The target is the DUF1127 domain-containing protein from Cereibacter changlensis.

Target sequence: MAYANTTHAAHSGLGDRLGMLVKAVKEALAQRRVFNQTVRELNALTQRELADLGIHRSMITRIATEAAYGK

Starting nanobody, numbered sequentially along the chain: QVQLQESGGGLVQPGGSLRLSCAASGLTFSDYYMGWFRQAPGKEREFVAMITSNGGGTDYADSVKGRFTISRDNGKNTVYLQMDSLKPEDTAVYYCAATAFYLEGGRLRILSASWGQGTQVTVSS

Computed backbone of the complex, before any changes:
């Protein structure tokens, strides 16, 4: 059995699966933070400020979804 | 530099139809949300319609829902506004807007909106 195969198998074991889970959870929390922050920041703008940016308040959720999750 | 050129405005009787076009250049059109805004004399510019960069989402001001349809052709770098059942209160200068977003450091950044020069729509009996 080649040493590289054993090393690769050890990297794909339980520790690797737990690491992938933690990474996935961290990524999900970061995405939710971006969504919430985008909604908060855009909702704090006045109607005139949103119009100057060429957007409308009704699009804030879609913009935040795209910013956080890539659509 | 981004350039937007509206066309298709004119004089029409109530109940009539017009189709506005906005040709864009100097940009990667498929990266931009496109919108139509209008400004009547003595009023502030108001939202009419908006469409996402890929065309998958649209929204409209309540006053135009069911009468106006926004669409885009990314192959021609053009956004359209089909206006049906026109009313005198639709009289305004119509402006095309292009807006892009990106993330920097986990925060949303909006590039400044680019605006056309406007096209006049007049609905009068």
């Amino acid at each position: 059995m080649a040493y590289a195969n054993t090393t690769h198998a050890a990297h794909s074991g339980l520790g690797d699966r737990l690491g992938m889970l933690v990474k996935a959870v961290k990524e999900a929390l970061a995405q939710r933070r971006v969504f919430n922050q985008t909604v908060r920041e855009l909702n704090a703008l006045t109607q005139r400020e949103l119009a100057d940016l060429g957007i409308h308040r009704s699009m804030i959720t879609r913009i935040a979804t795209e910013a956080a999750y890539g659509k | 530099q981004v350039q937007l050129q509206e066309s298709g405005g004119g004089l029409v009787q109530p109940g009539g139809s017009l189709r506005l076009s906005c040709a864009a250049s100097g940009l990667t059109f498929s990266d931009y949300y496109m919108g139509w805004f209008r400004q009547a004399p003595g009023k502030e510019r108001e939202f009419v319609a908006m469409i996402t960069s890929n065309g998958g989402g649209t929204d409209y001001a309540d006053s135009v829902k069911g009468r106006f349809t926004i669409s885009r052709d990314n192959g021609k770098n053009t956004v359209y506004l089909q206006m049906d059942s026109l009313k005198p209160e639709d009289t305004a200068v119509y402006y095309c807007a292009a807006t892009a977003f990106y993330l920097e450091g986990g925060r949303l950044r909006i590039l400044s909106a680019s605006w056309g020069q406007g096209t006049q729509v007049t609905v009068s009996s």

All structures and binding outcomes here are computational predictions, and none has been measured.

## G106->L in CDR3

On this prediction, G106->L would make binding no different. The binder's glycine only grazes target V34 and Q37, whereas leucine rests against A30 and V34. Elsewhere, the salt bridge from binder E44 to target R48 disappears, possibly offsetting the added hydrophobic contact. The starting design remains the current lead.

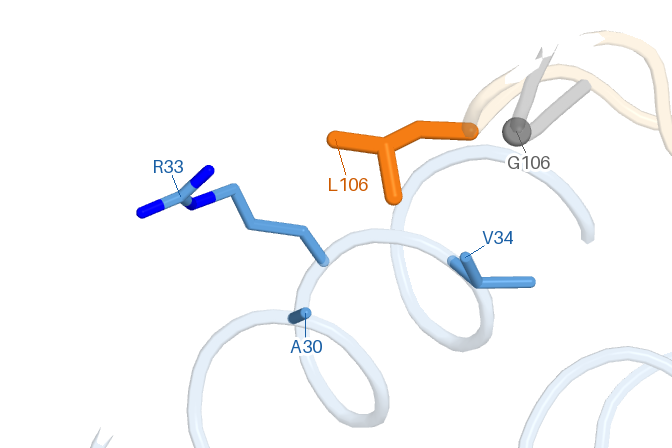
G106->L beside target A30, R33 and V34, with the old side chain gray, the new one orange and target residues blue. These views use one predicted model apiece and draw its polar contacts as dashes; some don't hold up in repeat predictions, and the text doesn't count them.

## L103->M in CDR3

The computed binding verdict for L103->M is steady. Methionine covers target V34 and A67 just as leucine does, suggesting that this nonpolar patch accepts either shape. Binder S53 also picks up a hydrogen bond to target E66, to no evident benefit. Leucine stays.

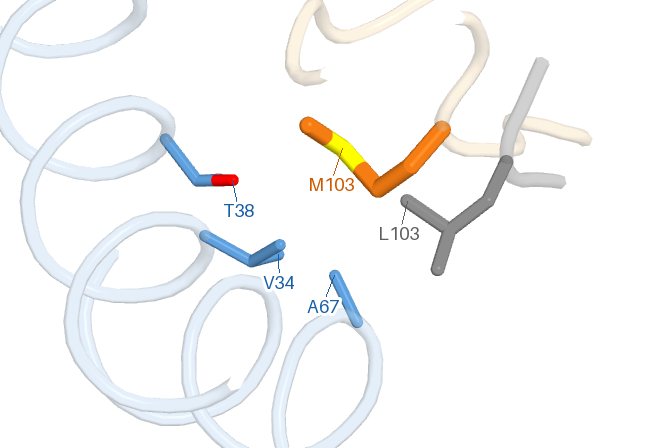
L103->M with target V34, T38 and A67.

## L108->F in CDR3

With L108->F, the binder's predicted hold on the target is essentially unchanged. The ring keeps leucine's contacts with target T38 and L42 and extends to I63 and A67. Binder L103 loses A67, however, so the larger residue may partly be taking over its neighbor's surface. The edit is not kept.

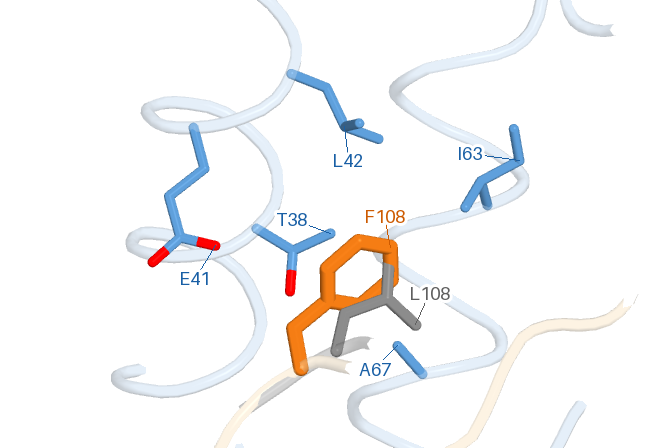
L108->F with target T38, E41, L42, I63 and A67.

## F101->M in CDR3

Per the model, binding after F101->M moves neither up nor down. Both side chains lie against target I55 and I63, so hydrophobic bulk seems to matter here more than aromaticity. The current lead keeps phenylalanine.

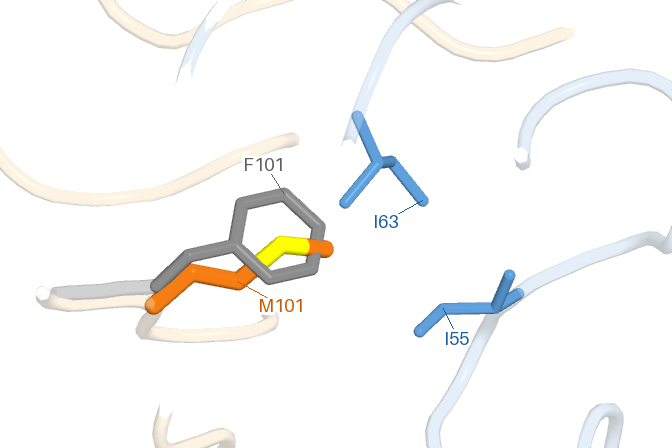
F101->M with target I55 and I63.

## I110->Y in CDR3

The I110->Y mutant has about the same predicted binding. Isoleucine sits on target L53, while tyrosine finds no lasting partner. The surroundings adjust, perhaps in compensation: binder L111 takes over L53, L103 reaches target T38, and W115 hydrogen-bonds to the backbone of target D52. Meanwhile binder F101 leaves I55 and L108 leaves T38. Isoleucine is retained.

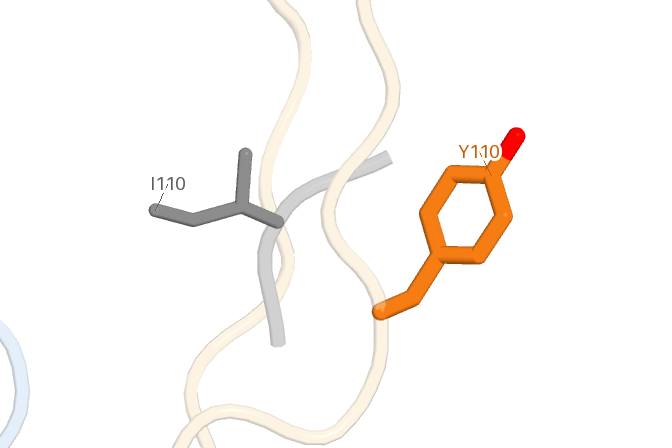
I110->Y, with the old binder laid onto the new pose and no target residue close enough to draw.

## S53->A in CDR2

S53->A would leave binding much as it is, on this prediction. The binder's serine only brushes target E66 and K71, so its hydroxyl appears dispensable in this pose. Alanine makes no consistent contact, though binder W115 gains a hydrogen bond to the target D52 backbone. The starting design is still the current lead.

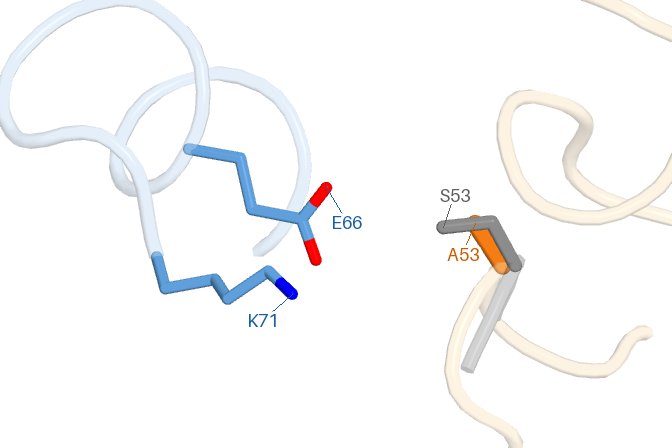
S53->A with target E66 and K71.

## A113->Q in CDR3

For A113->Q, the computed verdict is improved binding. Glutamine touches target L53 as alanine does, and its longer side chain may cover that leucine better. The visible changes lie elsewhere: binder Y33 lets go of target M59 and E66, while binder T52 and S53 hydrogen-bond to E66, the serine through both backbone and side chain. The contacts do not single out a cause. This mutant becomes the current lead.

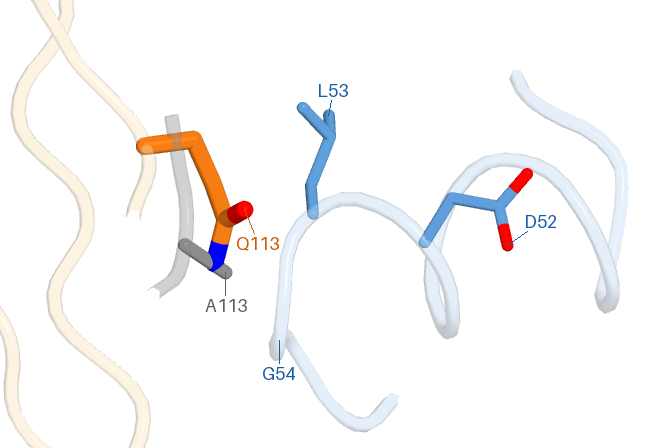
A113->Q with target D52, L53 and G54.

## Q113->D in CDR3

With Q113->D, the modelled hold loosens. Aspartate loses the contact with target L53 that both alanine and glutamine make. A short, charged side chain is a poor partner for leucine, and nearby target D52 may repel it. Target E66 passes from binder T52 and S53 back to Y33, and binder F37 regains target A51. Glutamine stays.

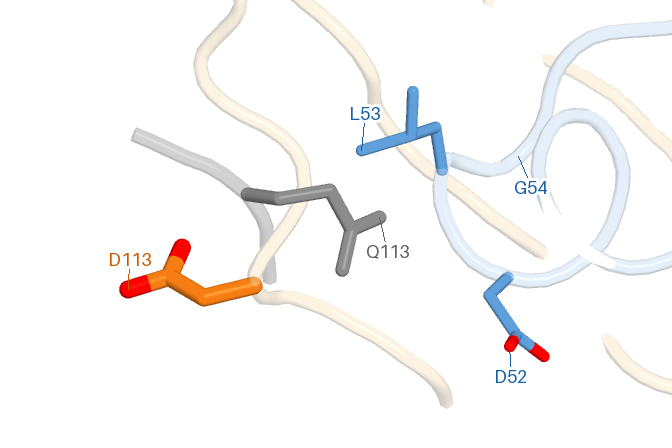
Q113->D with target D52, L53 and G54.

## M50->F in CDR2

The model has binding moving downward after M50->F. Methionine lies against target I55 and M59; phenylalanine keeps M59 but trades I55 for I63. The rigid ring probably cannot follow the surface as the flexible chain does. Binder Y33 recovers its hydrogen bond to target E66, but the edit is dropped.

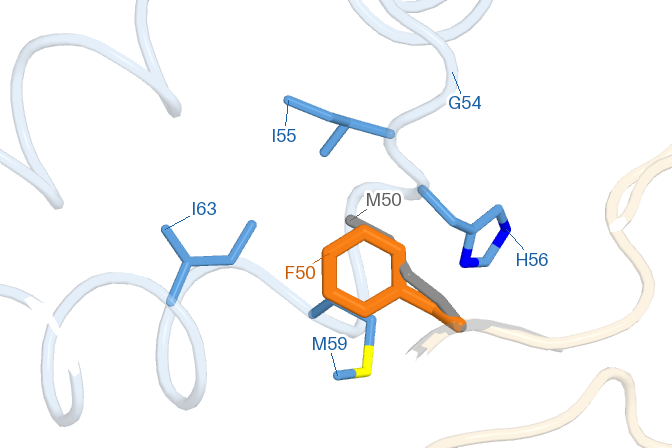
M50->F with target G54, I55, H56, M59 and I63.

## L108->A in CDR3

The L108->A mutant shows sharply diminished predicted binding. In the current lead, leucine nestles against target E41 and L42, with a backbone hydrogen bond to E41. With alanine, the complex cannot be placed reliably, so there are no new contacts to read. Since phenylalanine is tolerated, the position likely needs a large hydrophobic side chain. Leucine remains.

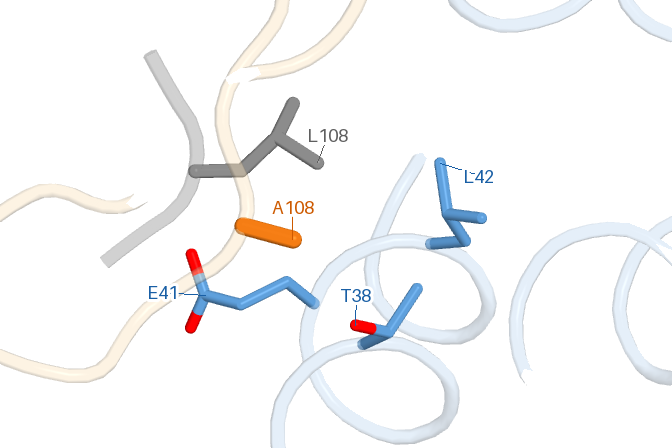
L108->A laid onto the earlier design's pose, with target T38, E41 and L42.

## G57->Y in CDR2

On this prediction, G57->Y would make binding stronger. Glycine only skims target M59 and R62, whereas tyrosine lies against R62 and hydrogen-bonds to it. The pairing makes chemical sense, since tyrosine offers arginine both a flat face and a polar hydroxyl. Binder Y33 regains target M59 and its hydrogen bond to E66, replacing the bonds from T52 and S53, and binder F37 returns to target A51. This mutant, carrying Q113 and Y57, is now the current lead.

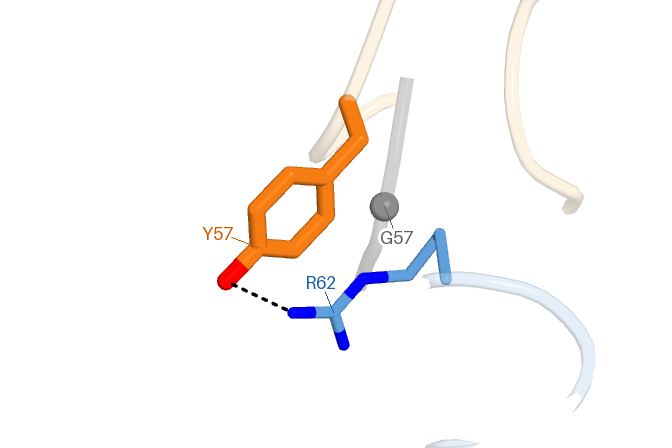
G57->Y with target R62.

## I110->S in CDR3

The computed verdict on I110->S is much worse binding. Serine, small and polar, gives up target L53. Tyrosine does too, but here binder L111 does not step in, which may explain the difference. Binder Y57 also loses its hydrogen bond to target R62, and L103 leaves V34. Binder Y33 shifts from target M59 toward E66 as T52 and Y57 meet M59. The current lead stands.

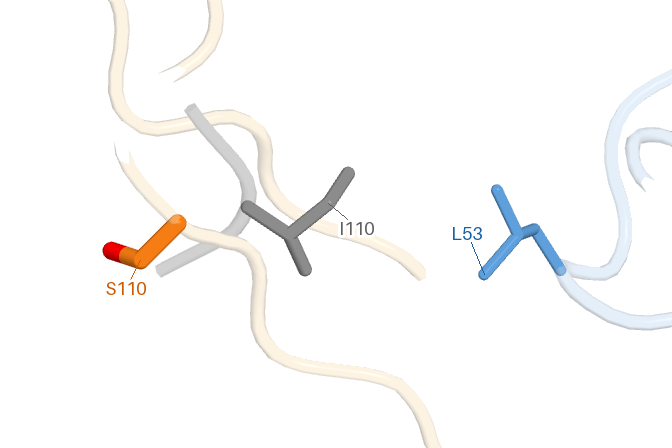
I110->S with target L53.

## Y33->V in CDR1

With Y33->V, the predicted hold loosens greatly. The binder's tyrosine spans target M59 and I63 and hydrogen-bonds to E66. Valine has neither the reach nor the hydroxyl, and the mutant yields no trustworthy binding arrangement, so the two losses cannot be separated. Tyrosine is kept.

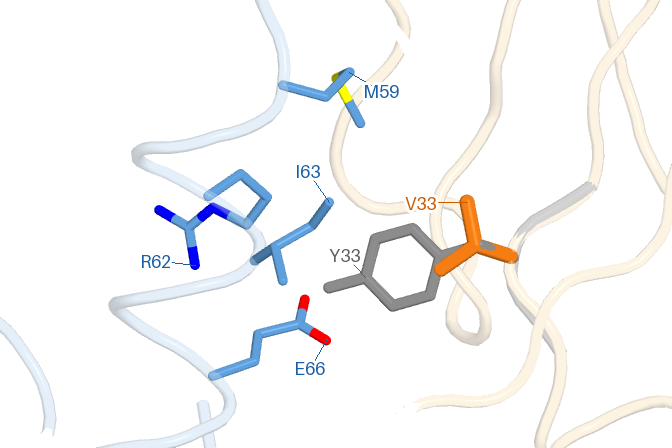
Y33->V laid onto the earlier design's pose, with target M59, R62, I63 and E66.

## I110->F in CDR3

Per the model, I110->F moves binding downward. Phenylalanine keeps target L53 and adds L42 and I55, but binder F101 loses I55, suggesting that the rings compete for space. Added contacts from binder Y33 and F101 to target E66, and from L108 to L42, do not make up the difference. A broader footprint need not mean a better fit, and isoleucine stays.

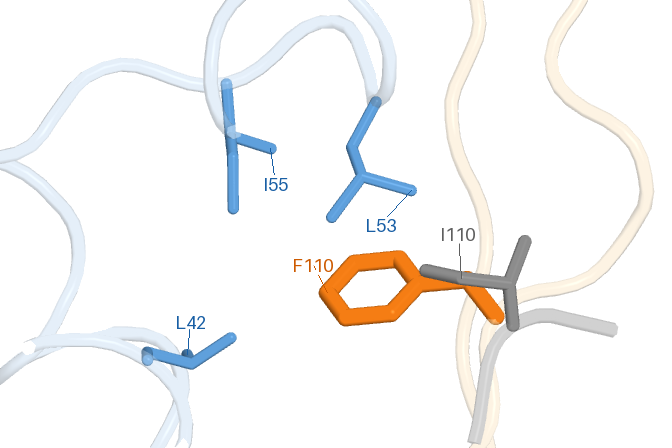
I110->F with target L42, L53 and I55.

## S53->G in CDR2

The S53->G mutant has enhanced predicted binding. Serine only grazes target E66 and glycine has no stable contact, but binder Y33 now rests against E66 as well as hydrogen-bonding to it. Glycine may free the loop to settle in a way alanine does not, although alanine was tried before Q113 and Y57 were present. The edit joins the current lead.

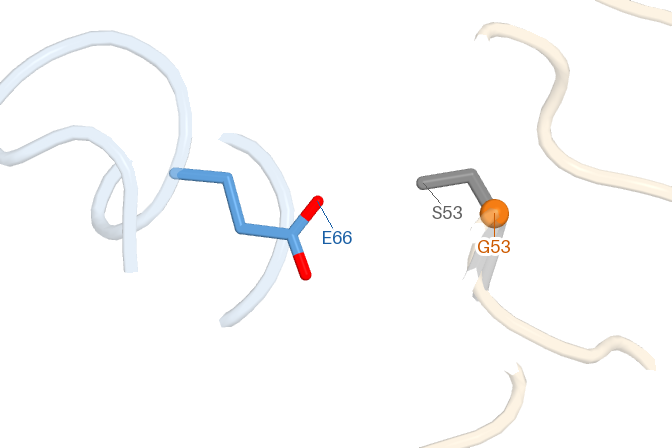
S53->G with target E66.

## Y33->F in CDR1

Y33->F would make binding far weaker, on this prediction. Phenylalanine keeps the contacts with target M59, I63 and E66, but lacks the hydroxyl that bonds to E66. The salt bridge from binder E44 to target R48 also goes, though G106->L loses it without a net cost. That points to the hydroxyl, whose removal probably leaves the carboxylate against a nonpolar ring without its partner. Tyrosine stays.

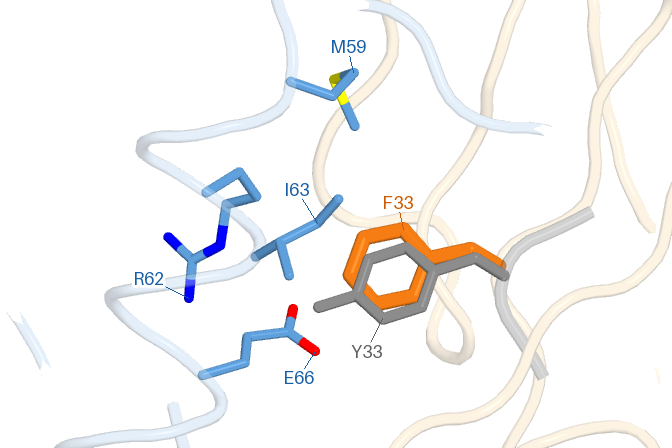
Y33->F with target M59, R62, I63 and E66.

## What the target wants

The best design overall combines A113->Q, G57->Y and S53->G. It has a confidently modelled interface and is predicted to bind far better than the start.

Final sequence: QVQLQESGGGLVQPGGSLRLSCAASGLTFSDYYMGWFRQAPGKEREFVAMITGNGGYTDYADSVKGRFTISRDNGKNTVYLQMDSLKPEDTAVYYCAATAFYLEGGRLRILSQSWGQGTQVTVSS

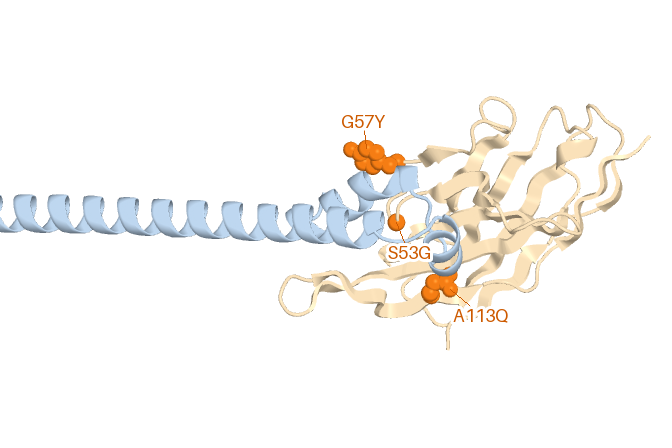
The final complex, with the target pale blue, the binder pale orange and side chains that differ from the start as orange spheres.

The predictions favor a binder that covers the target's hydrophobic surface while pairing with the charges around it. Binder position 33 wants tyrosine, with its ring on target M59 and I63 and its hydroxyl on E66. The A113->Q mutant manages without that bond, but there other residues satisfy E66. Tyrosine at binder 57 suits target R62, and glycine is favored at binder 53.

For hydrophobic coverage, the predictions favor methionine at binder 50 against target I55 and M59, phenylalanine or methionine at 101 against I55 and I63, leucine or methionine at 103 against V34 and A67, and leucine or phenylalanine at 108 near T38 and L42. Target L53 is well served by binder I110 and Q113. The framework contributes through F37, F47 and W115, while binder E44, D59, T99 and R107 make polar contacts with target R48, S58, the L53 backbone and E41, respectively; none of these binder positions was varied.

The predictions argue against removing the hydroxyl at binder 33, small side chains at 108 or 110, aspartate at 113, and phenylalanine at 50 or 110, where extra bulk brings a poorer result.